Fitting a minibinder to a capsule biosynthesis phosphatase

This site on a capsule biosynthesis phosphatase poses a mixed chemical problem. Nonpolar side chains, exposed loop backbone and charged groups lie close together, and a binder must cover them while compensating for the water it displaces. The binder here is a helical protein of 83 residues.

Target sequence: MTNELHTNTDMAGGSALLDDALIDGDGTLVVDIDGTLCPIKGKEESYADLVPYSDMVEKLRAYQAKGFNILLFTARNMNTHKGNLGRINKFTAPVLIEWLAKWDIPYDELMFGKPWPQKKGFYIDDRTIRPREFLELNLDEIEALLERDRLLEHSK

Starting binder sequence: MTVFEKLVDWIQKLLADGTLSRAERIKKLKRYVKKAKQFIDMTKKALKRTKSPDKRATYKAQIKVVEDYLAELQARLAEVEAQ

This is the structural model for those sequences.
């Protein structure tokens, strides 16, 4: 064991002096994959060959380093397999897991079975932002955006 | 390693790899041409939306590096396919 492990134990005893808000809970980012961390796959492409968006991966890693838990939640192939999670586990999961490891995508949890809203549908949620908002805004700006857009508050 | 660094590393290894059969080399060259094009396209889009001078300079440099490798990949592919 190194002096840093012993020193880290001492710093843990004094951590209240430096950064209580960051220690107390950074929460979970629930992050989509297709169209968010990589392009939506074209008909003639394979999932294994997609290149992730570099700026998305970089920013996600920065949030993980700040203490956020990263939960990847994907609807990938839910339409193809008609919601059958057993088939997702067998046919979709191995390709995605290998791809995540290949590109060293930061995540702590991976979840399949996100409902696919079809081509004409979309997700509505008071705790969401768009991928571009995630890229362009800092944490304080994101929190202000979520607060501004709450249905029970007047728009500013 | 960043996505840029990983992509460049893999392209360099592919271009230096003398152990591939002709068929394997063509297959990999075509795959990495597609990957390089994807990276360039997505990074050009990121550049258009980015205001930070430092990030803009980084994206411009990355685009140039990968454009140079794309040209090399395409030239190697044409050379191998002509054999």
């Amino acid at each position: 064991m190194t002096n840093e492990l012993h020193t880290n134990t001492d710093m843990a005893g004094g951590s209240a002096l430096l950064d209580d808000a960051l220690i107390d809970g950074d929460g979970t980012l629930v992050v989509d994959i297709d169209g968010t961390l990589c392009p939506i796959k074209g008909k003639e492409e394979s999932y294994a060959d997609l290149v992730p968006y570099s700026d998305m991966v970089e920013k996600l890693r920065a949030y993980q380093a700040k203490g956020f838990n990263i939960l990847l939640f994907t609807a990938r192939n839910m339409n193809t397999h008609k919601g059958n999670l057993g088939r997702i586990n067998k046919f979709t999961a191995p390709v995605l897991i290998e791809w995540l490891a290949k590109w060293d995508i930061p995540y702590d949890e991976l979840m399949f079975g996100k409902p696919w809203p079809q081509k004409k549908g979309f997700y509505i949620d008071d705790r969401t932002i768009r991928p571009r908002e995630f890229l362009e805004l800092n944490l304080d700006e994101i929190e202000a955006l979520l607060e501004r857009d709450r249905l029970l508050e007047h728009s500013k | 390693m960043t996505v840029f660094e990983k992509l460049v590393d893999w392209i360099q290894k592919l271009l230096a790899d003398g152990t591939l059969s002709r068929a394997e080399r063509i297959k990999k060259l075509k795959r990495y041409v597609k990957k390089a094009k994807q990276f360039i396209d997505m990074t050009k889009k990121a550049l258009k939306r980015t205001k930070s001078p430092d990030k803009r300079a980084t994206y411009k440099a990355q685009i140039k590096v990968v454009e140079d490798y794309l040209a090399e990949l395409q030239a190697r592919l044409a050379e191998v396919e002509a054999q």

Initially, the binder's first helix lies against target Trp103 and its neighbours, while the second follows the target loop around Val51 and extends toward Asp55. All structures and outcomes are computational predictions, with no experimental measurement behind them. Each trial makes one substitution in the baseline, the best binder so far.

Trial 1. With Trp10Leu, binding is expected to decrease sharply relative to the baseline. In the binder's first helix, Trp10 rests against target Lys102 and Trp103. The leucine variant cannot be placed reliably on the target, which suggests that a smaller aliphatic group is a poor replacement for the broad indole ring. Trp10 stays.

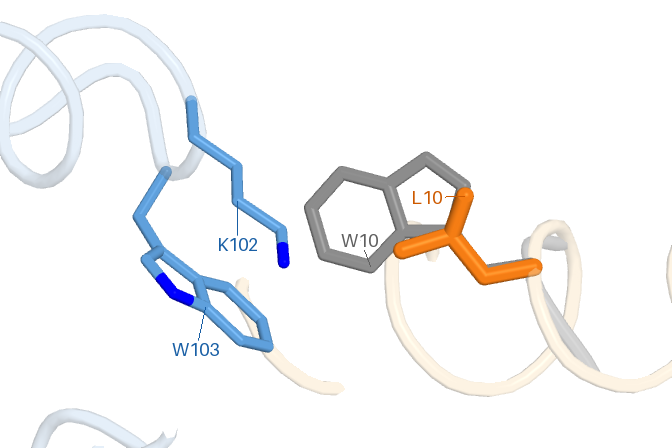
Trp10Leu is overlaid on the baseline pose near target Lys102 and Trp103, with the old side chain gray, the new one orange and target residues blue. Only one of the repeated predictions is pictured each time, with dashes for its possible hydrogen bonds; the text follows the consensus of the predictions, so the two can differ.

Trial 2. Under Met42Gln, interaction with the target is predicted to be favoured. Methionine, in the second helix, contacts target Pro39, Val51, Pro52 and Tyr53. Glutamine keeps the Tyr53 contact and forms a hydrogen bond to the Val51 backbone, while binder Gln38 gains one to the backbone of target Asp49. Satisfying the loop's polar groups appears to outweigh the lost packing. Gln42 enters the baseline.

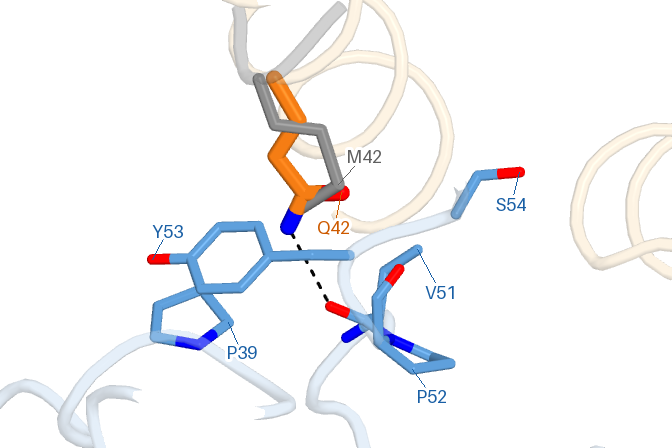
Met42Gln is shown with target Pro39, Val51, Pro52, Tyr53 and Ser54.

Trial 3. When Phe39Tyr is introduced, modelled binding holds steady. This second-helix phenylalanine only grazes target Val51 and Ser54. Tyrosine sits more fully against Val51, but neither that contact nor the added hydroxyl brings an evident benefit. The baseline keeps Phe39.

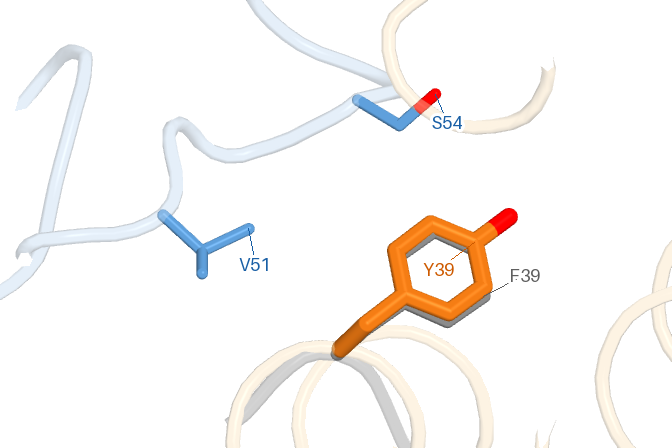
Phe39Tyr is shown beside target Val51 and Ser54.

Trial 4. Arg49Glu is predicted to be strongly affinity-lowering. Arginine, late in the second helix, forms a salt bridge with target Asp55, although it also lies near the like charge of target Arg132. The glutamate variant has no dependable bound arrangement. Repulsion from Asp55 is a plausible cause, and the substitution is dropped.

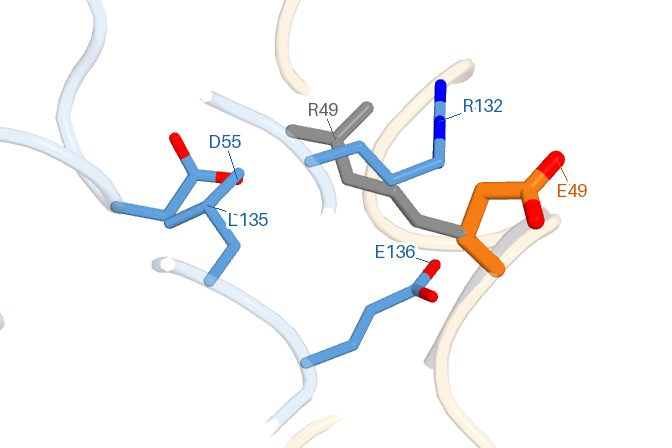
Arg49Glu is shown with target Asp55, Arg132, Leu135 and Glu136.

Trial 5. The substitution is Lys34Tyr, and computed affinity worsens greatly. Lys34, in the binder's second helix, makes only marginal contact with target Glu44, yet with tyrosine the binder's placement becomes uncertain. So faint a contact does not explain so large an effect. Lysine is retained.

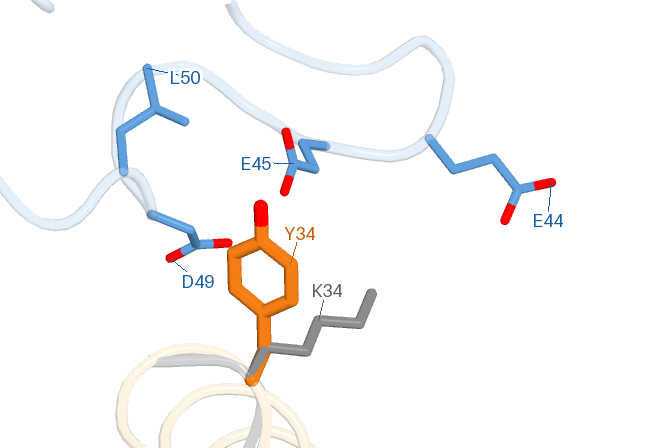
Lys34Tyr is overlaid on the baseline pose near target Glu44, Glu45, Asp49 and Leu50.

Trial 6. In the case of Tyr59Lys, predicted binding gets better. From the third helix, tyrosine scarcely reaches target Asp55, whereas lysine forms a salt bridge with it. Binder Arg49 gives up its own bridge to that aspartate and settles against target Arg132, and binder Gln42 adds contact with target Val51. Lysine may be the better-placed partner for the carboxylate, though the accompanying shifts could also contribute. Lys59 is carried forward.

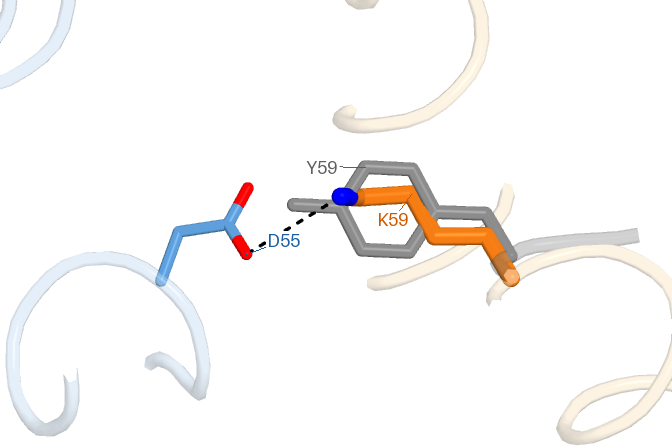
Tyr59Lys is shown beside target Asp55.

Trial 7. Once Thr2Lys is made, binding is expected to decrease. Threonine, in the loop at the binder's amino terminus, has no consistent target contact, and lysine only brushes target Glu58. The backbone of binder Met1 gains a hydrogen bond to target Asp104, while binder Gln42 loses its packing against target Val51. These mixed changes offer no clear cause, and Thr2 remains.

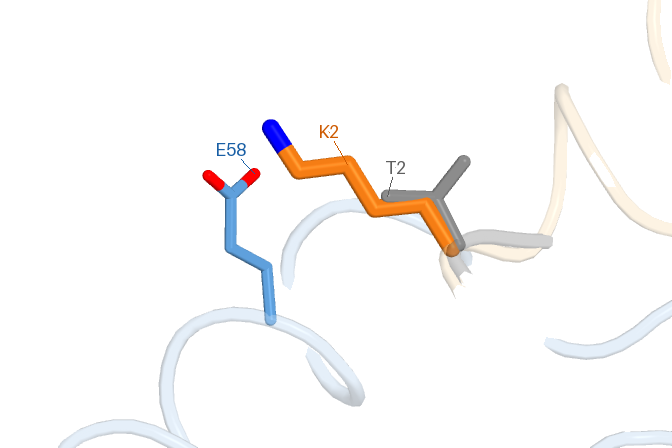
Thr2Lys is shown beside target Glu58.

Trial 8. Under Lys35Met, the modelled interaction is favoured. This second-helix lysine lies against target Asp49 and Val51, and methionine keeps only the Val51 contact. An uncharged chain probably suits the valine better because it avoids the cost of partly desolvating an ammonium group. The gain comes even though binder Arg31 now lies near the like charge of target Lys102 and binder Gln42 loses its packing against the valine. Met35 joins the baseline.

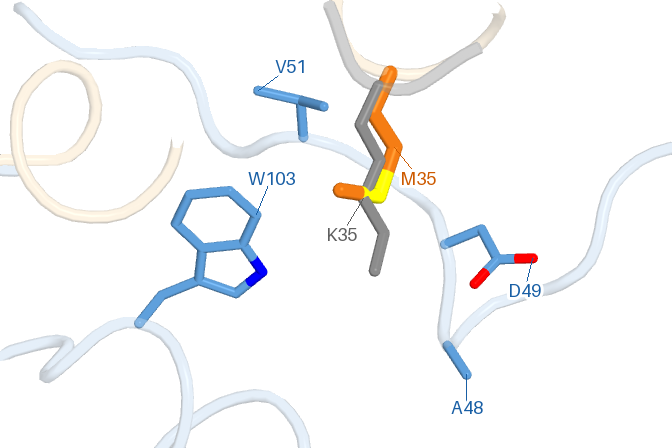
Lys35Met is shown with target Ala48, Asp49, Val51 and Trp103.

Trial 9. When Thr2Arg is introduced, predicted binding stays level. In this baseline the threonine just reaches target Glu58, and arginine both lies against that residue and forms a salt bridge with it. An ion pair at a flexible terminus may repay little more than the cost of ordering and desolvating it. Neither positive residue tried here helps, so Thr2 stays.

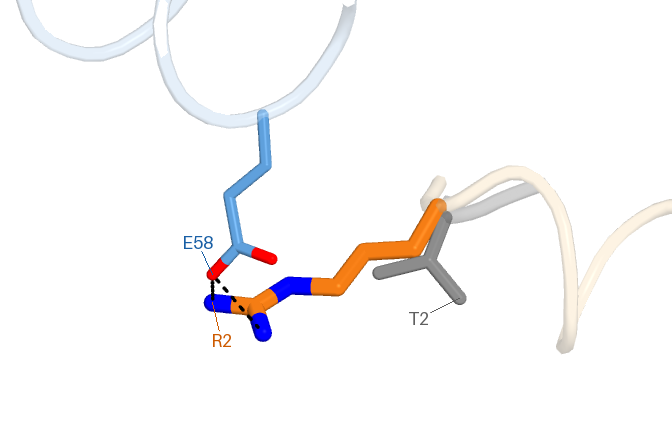
Thr2Arg is shown beside target Glu58.

Trial 10. Lys6Arg is predicted to be affinity-preserving. Lysine, in the first helix, lies across target Lys102, Trp103 and Asp104. Arginine packs against the latter two, adding a salt bridge to Asp104 and a hydrogen bond to the Lys102 backbone. Either long, positive side chain seems adequate, and the baseline is unchanged.

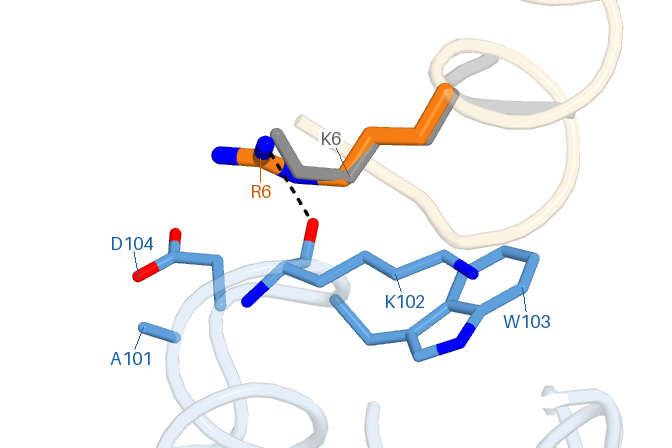
Lys6Arg is shown with target Ala101, Lys102, Trp103 and Asp104.

Trial 11. The substitution is Arg49Trp, and computed affinity is maintained. The binder's arginine rests against target Arg132 despite their like charges, while tryptophan spreads over target Asp55, Arg132 and Leu135. With binder Lys59 pairing with the aspartate, position 49 apparently needs no positive charge. The broader contact brings no gain, however, and Arg49 is kept.

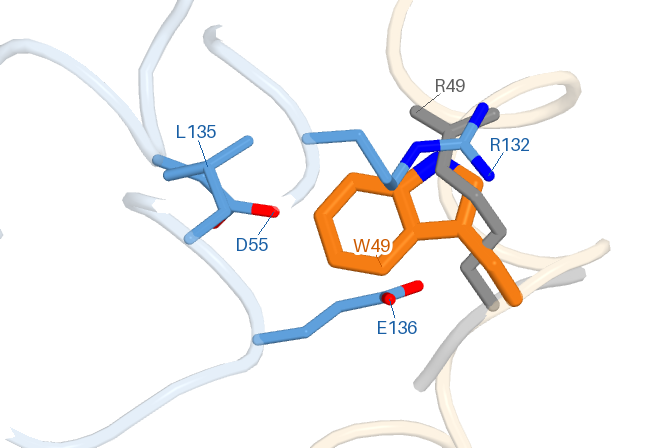
Arg49Trp is shown with target Asp55, Arg132, Leu135 and Glu136.

Trial 12. As for Arg31Met, modelled binding stays where it was. This second-helix arginine forms a salt bridge with target Asp49 but sits close to target Lys102. Methionine has neither electrostatic interaction and hardly contacts Asp49. The lost attraction and the relieved repulsion may roughly cancel. Arg31 remains.

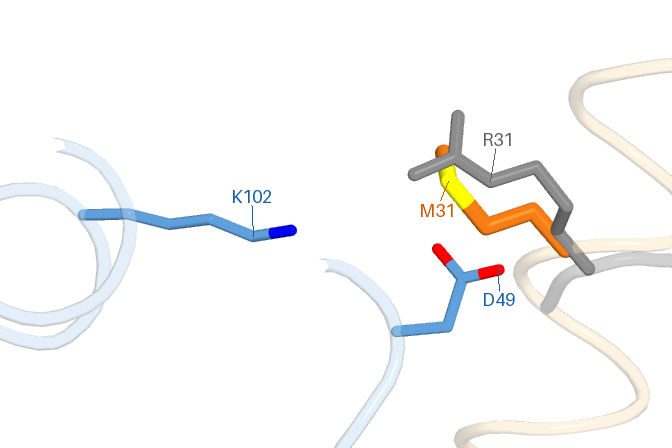
Arg31Met is shown with target Asp49 and Lys102.

Trial 13. With Leu7Pro, binding is expected to decrease steeply. Leucine presses against target Trp103 from within the first helix, and the proline variant yields no convincing complex. Proline lacks the amide hydrogen needed for helical hydrogen bonding, so it probably distorts the helix that also presents binder Lys6 and Trp10. It is not adopted.

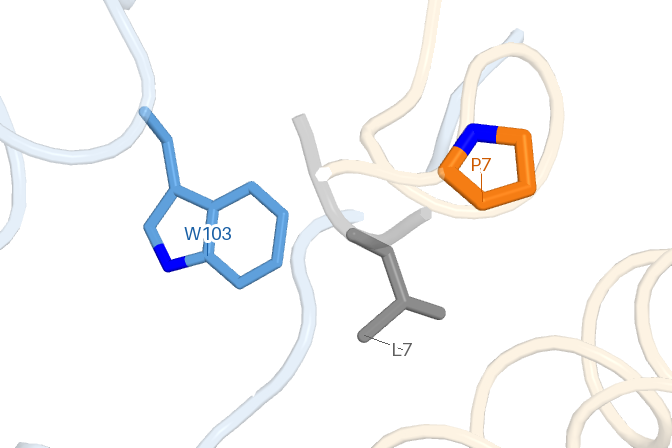
Leu7Pro is overlaid on the baseline pose beside target Trp103.

Trial 14. When Phe39Tyr is introduced into the present baseline, predicted binding again holds steady. Both rings now lie against target Val51, and binder Gln42 regains packing with that valine in the variant. The hydroxyl seems to matter as little as it did in trial 3, and Phe39 stays.

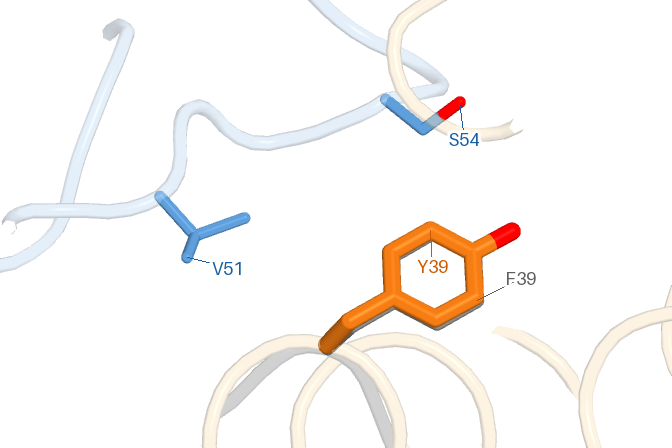
Phe39Tyr is shown with target Val51 and Ser54.

Trial 15. Under Gln38Ile, interaction is predicted to be disfavoured. From the second helix, glutamine forms hydrogen bonds to the backbone of target Asp49 and Val51 and contacts target Leu50 and Val51. Isoleucine retains only the Val51 packing, and binder Arg49 also loses its packing against target Arg132. The likely cost is the missing amide, since a hydrocarbon cannot satisfy polar backbone groups. Gln38 is retained.

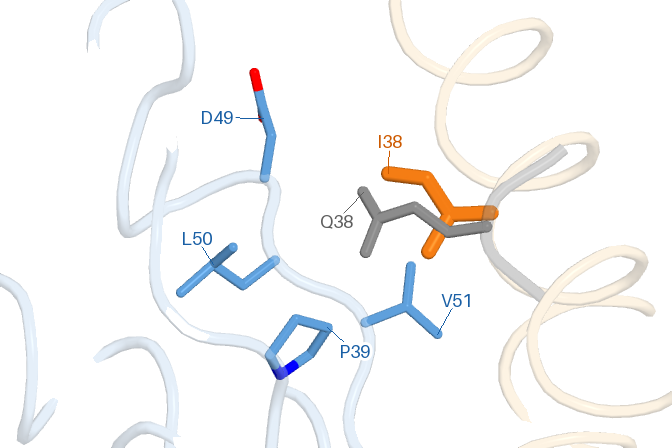
Gln38Ile is shown with target Pro39, Asp49, Leu50 and Val51.

Trial 16. The substitution is Leu7Trp, and computed affinity worsens. Both side chains contact target Trp103. In the variant, binder Met35 also reaches that ring and binder Gln42 packs against target Val51, so the contacts alone do not account for the decline. The bulky indole may strain a space that fits leucine. Leu7 stays.

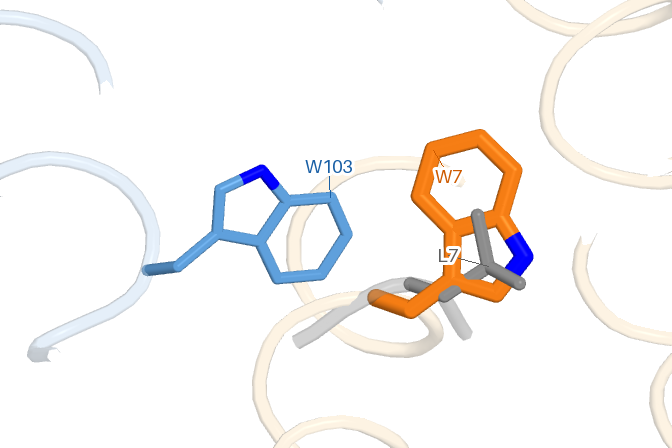
Leu7Trp is shown beside target Trp103.

Trial 17. In the case of Lys6Tyr, predicted binding gets much worse. Lysine spans target Lys102, Trp103 and Asp104, whereas the tyrosine variant finds no well-defined position on the target. Because arginine is tolerated, the position probably calls for flexibility, a positive charge near the aspartate, or both. Lys6 is kept.

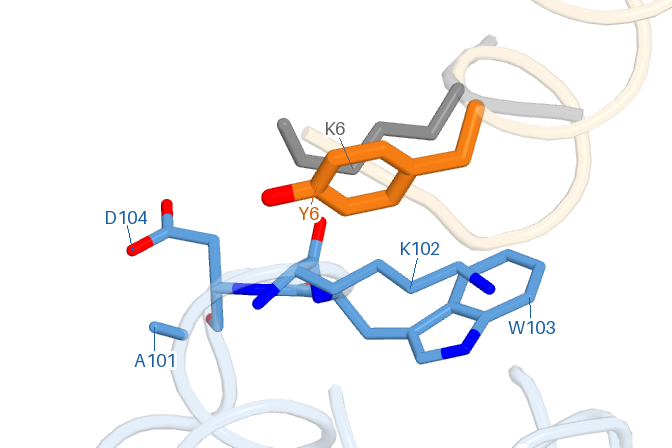
Lys6Tyr is overlaid on the baseline pose near target Ala101, Lys102, Trp103 and Asp104.

Trial 18. Once Phe39Ala is made, binding is expected to stay level with the baseline. Removing the ring leaves only a glancing contact with target Val51, while binder Gln42 picks up packing there. The aromatic contact therefore appears dispensable, but its removal offers no advantage and Phe39 remains.

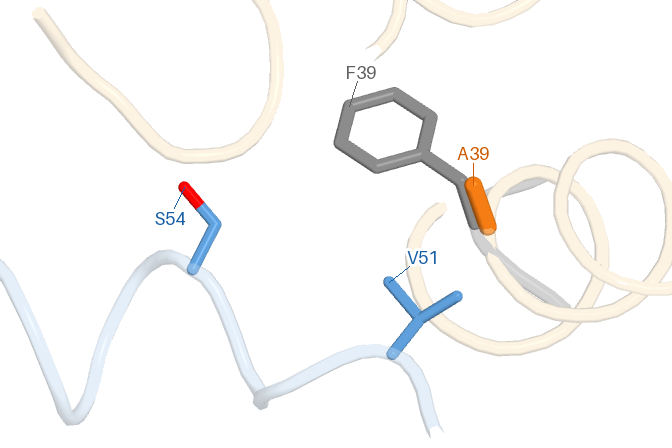
Phe39Ala is shown with target Val51 and Ser54.

Trial 19. When Phe39Lys is introduced, modelled binding declines severely. Phenylalanine rests against target Val51, and no reliable complex emerges with lysine. Since alanine is tolerated, loss of the ring is an unlikely explanation. More probably, a charge is costly in these nonpolar surroundings. The baseline stands.

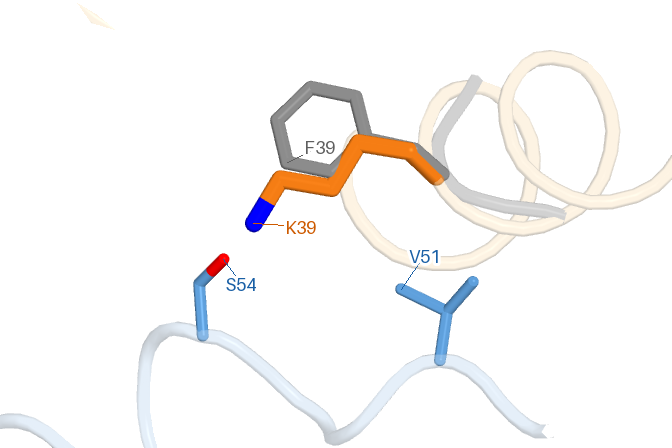
Phe39Lys is overlaid on the baseline pose near target Val51 and Ser54.

The best design of the series carries Met42Gln, Tyr59Lys and Lys35Met. It ranks far above the start in predicted binding, and its interface is modelled with confidence.

Final binder sequence: MTVFEKLVDWIQKLLADGTLSRAERIKKLKRYVKMAKQFIDQTKKALKRTKSPDKRATKKAQIKVVEDYLAELQARLAEVEAQ

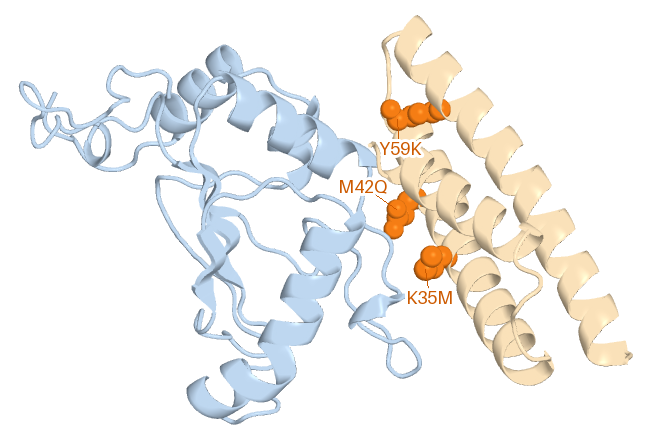
The final complex is shown with the target pale blue, the binder pale orange and the side chains that differ from the start as orange spheres.

The predictions favour a binder that matches each part of this site with its own chemistry. Around target Trp103, they favour an intact first helix bearing Val3, a long positive side chain at position 6, leucine at 7 and tryptophan at 10, although the valine is never varied. Along the target's Val51 loop, they favour glutamines at binder positions 38 and 42 to bond with the backbone, methionine at 35 and an uncharged residue, large or small, at 39. Target Asp55 is best served by lysine at binder position 59. Added salt bridges from binder positions 2 and 6 bring no predicted gain, and positions 31 and 49 accept methionine and tryptophan respectively.

On the binder, the predictions argue against lysine at position 2 or 39, tyrosine at 6 or 34, proline or tryptophan at 7, leucine at 10, isoleucine in place of the amide at 38, and a negative charge at 49.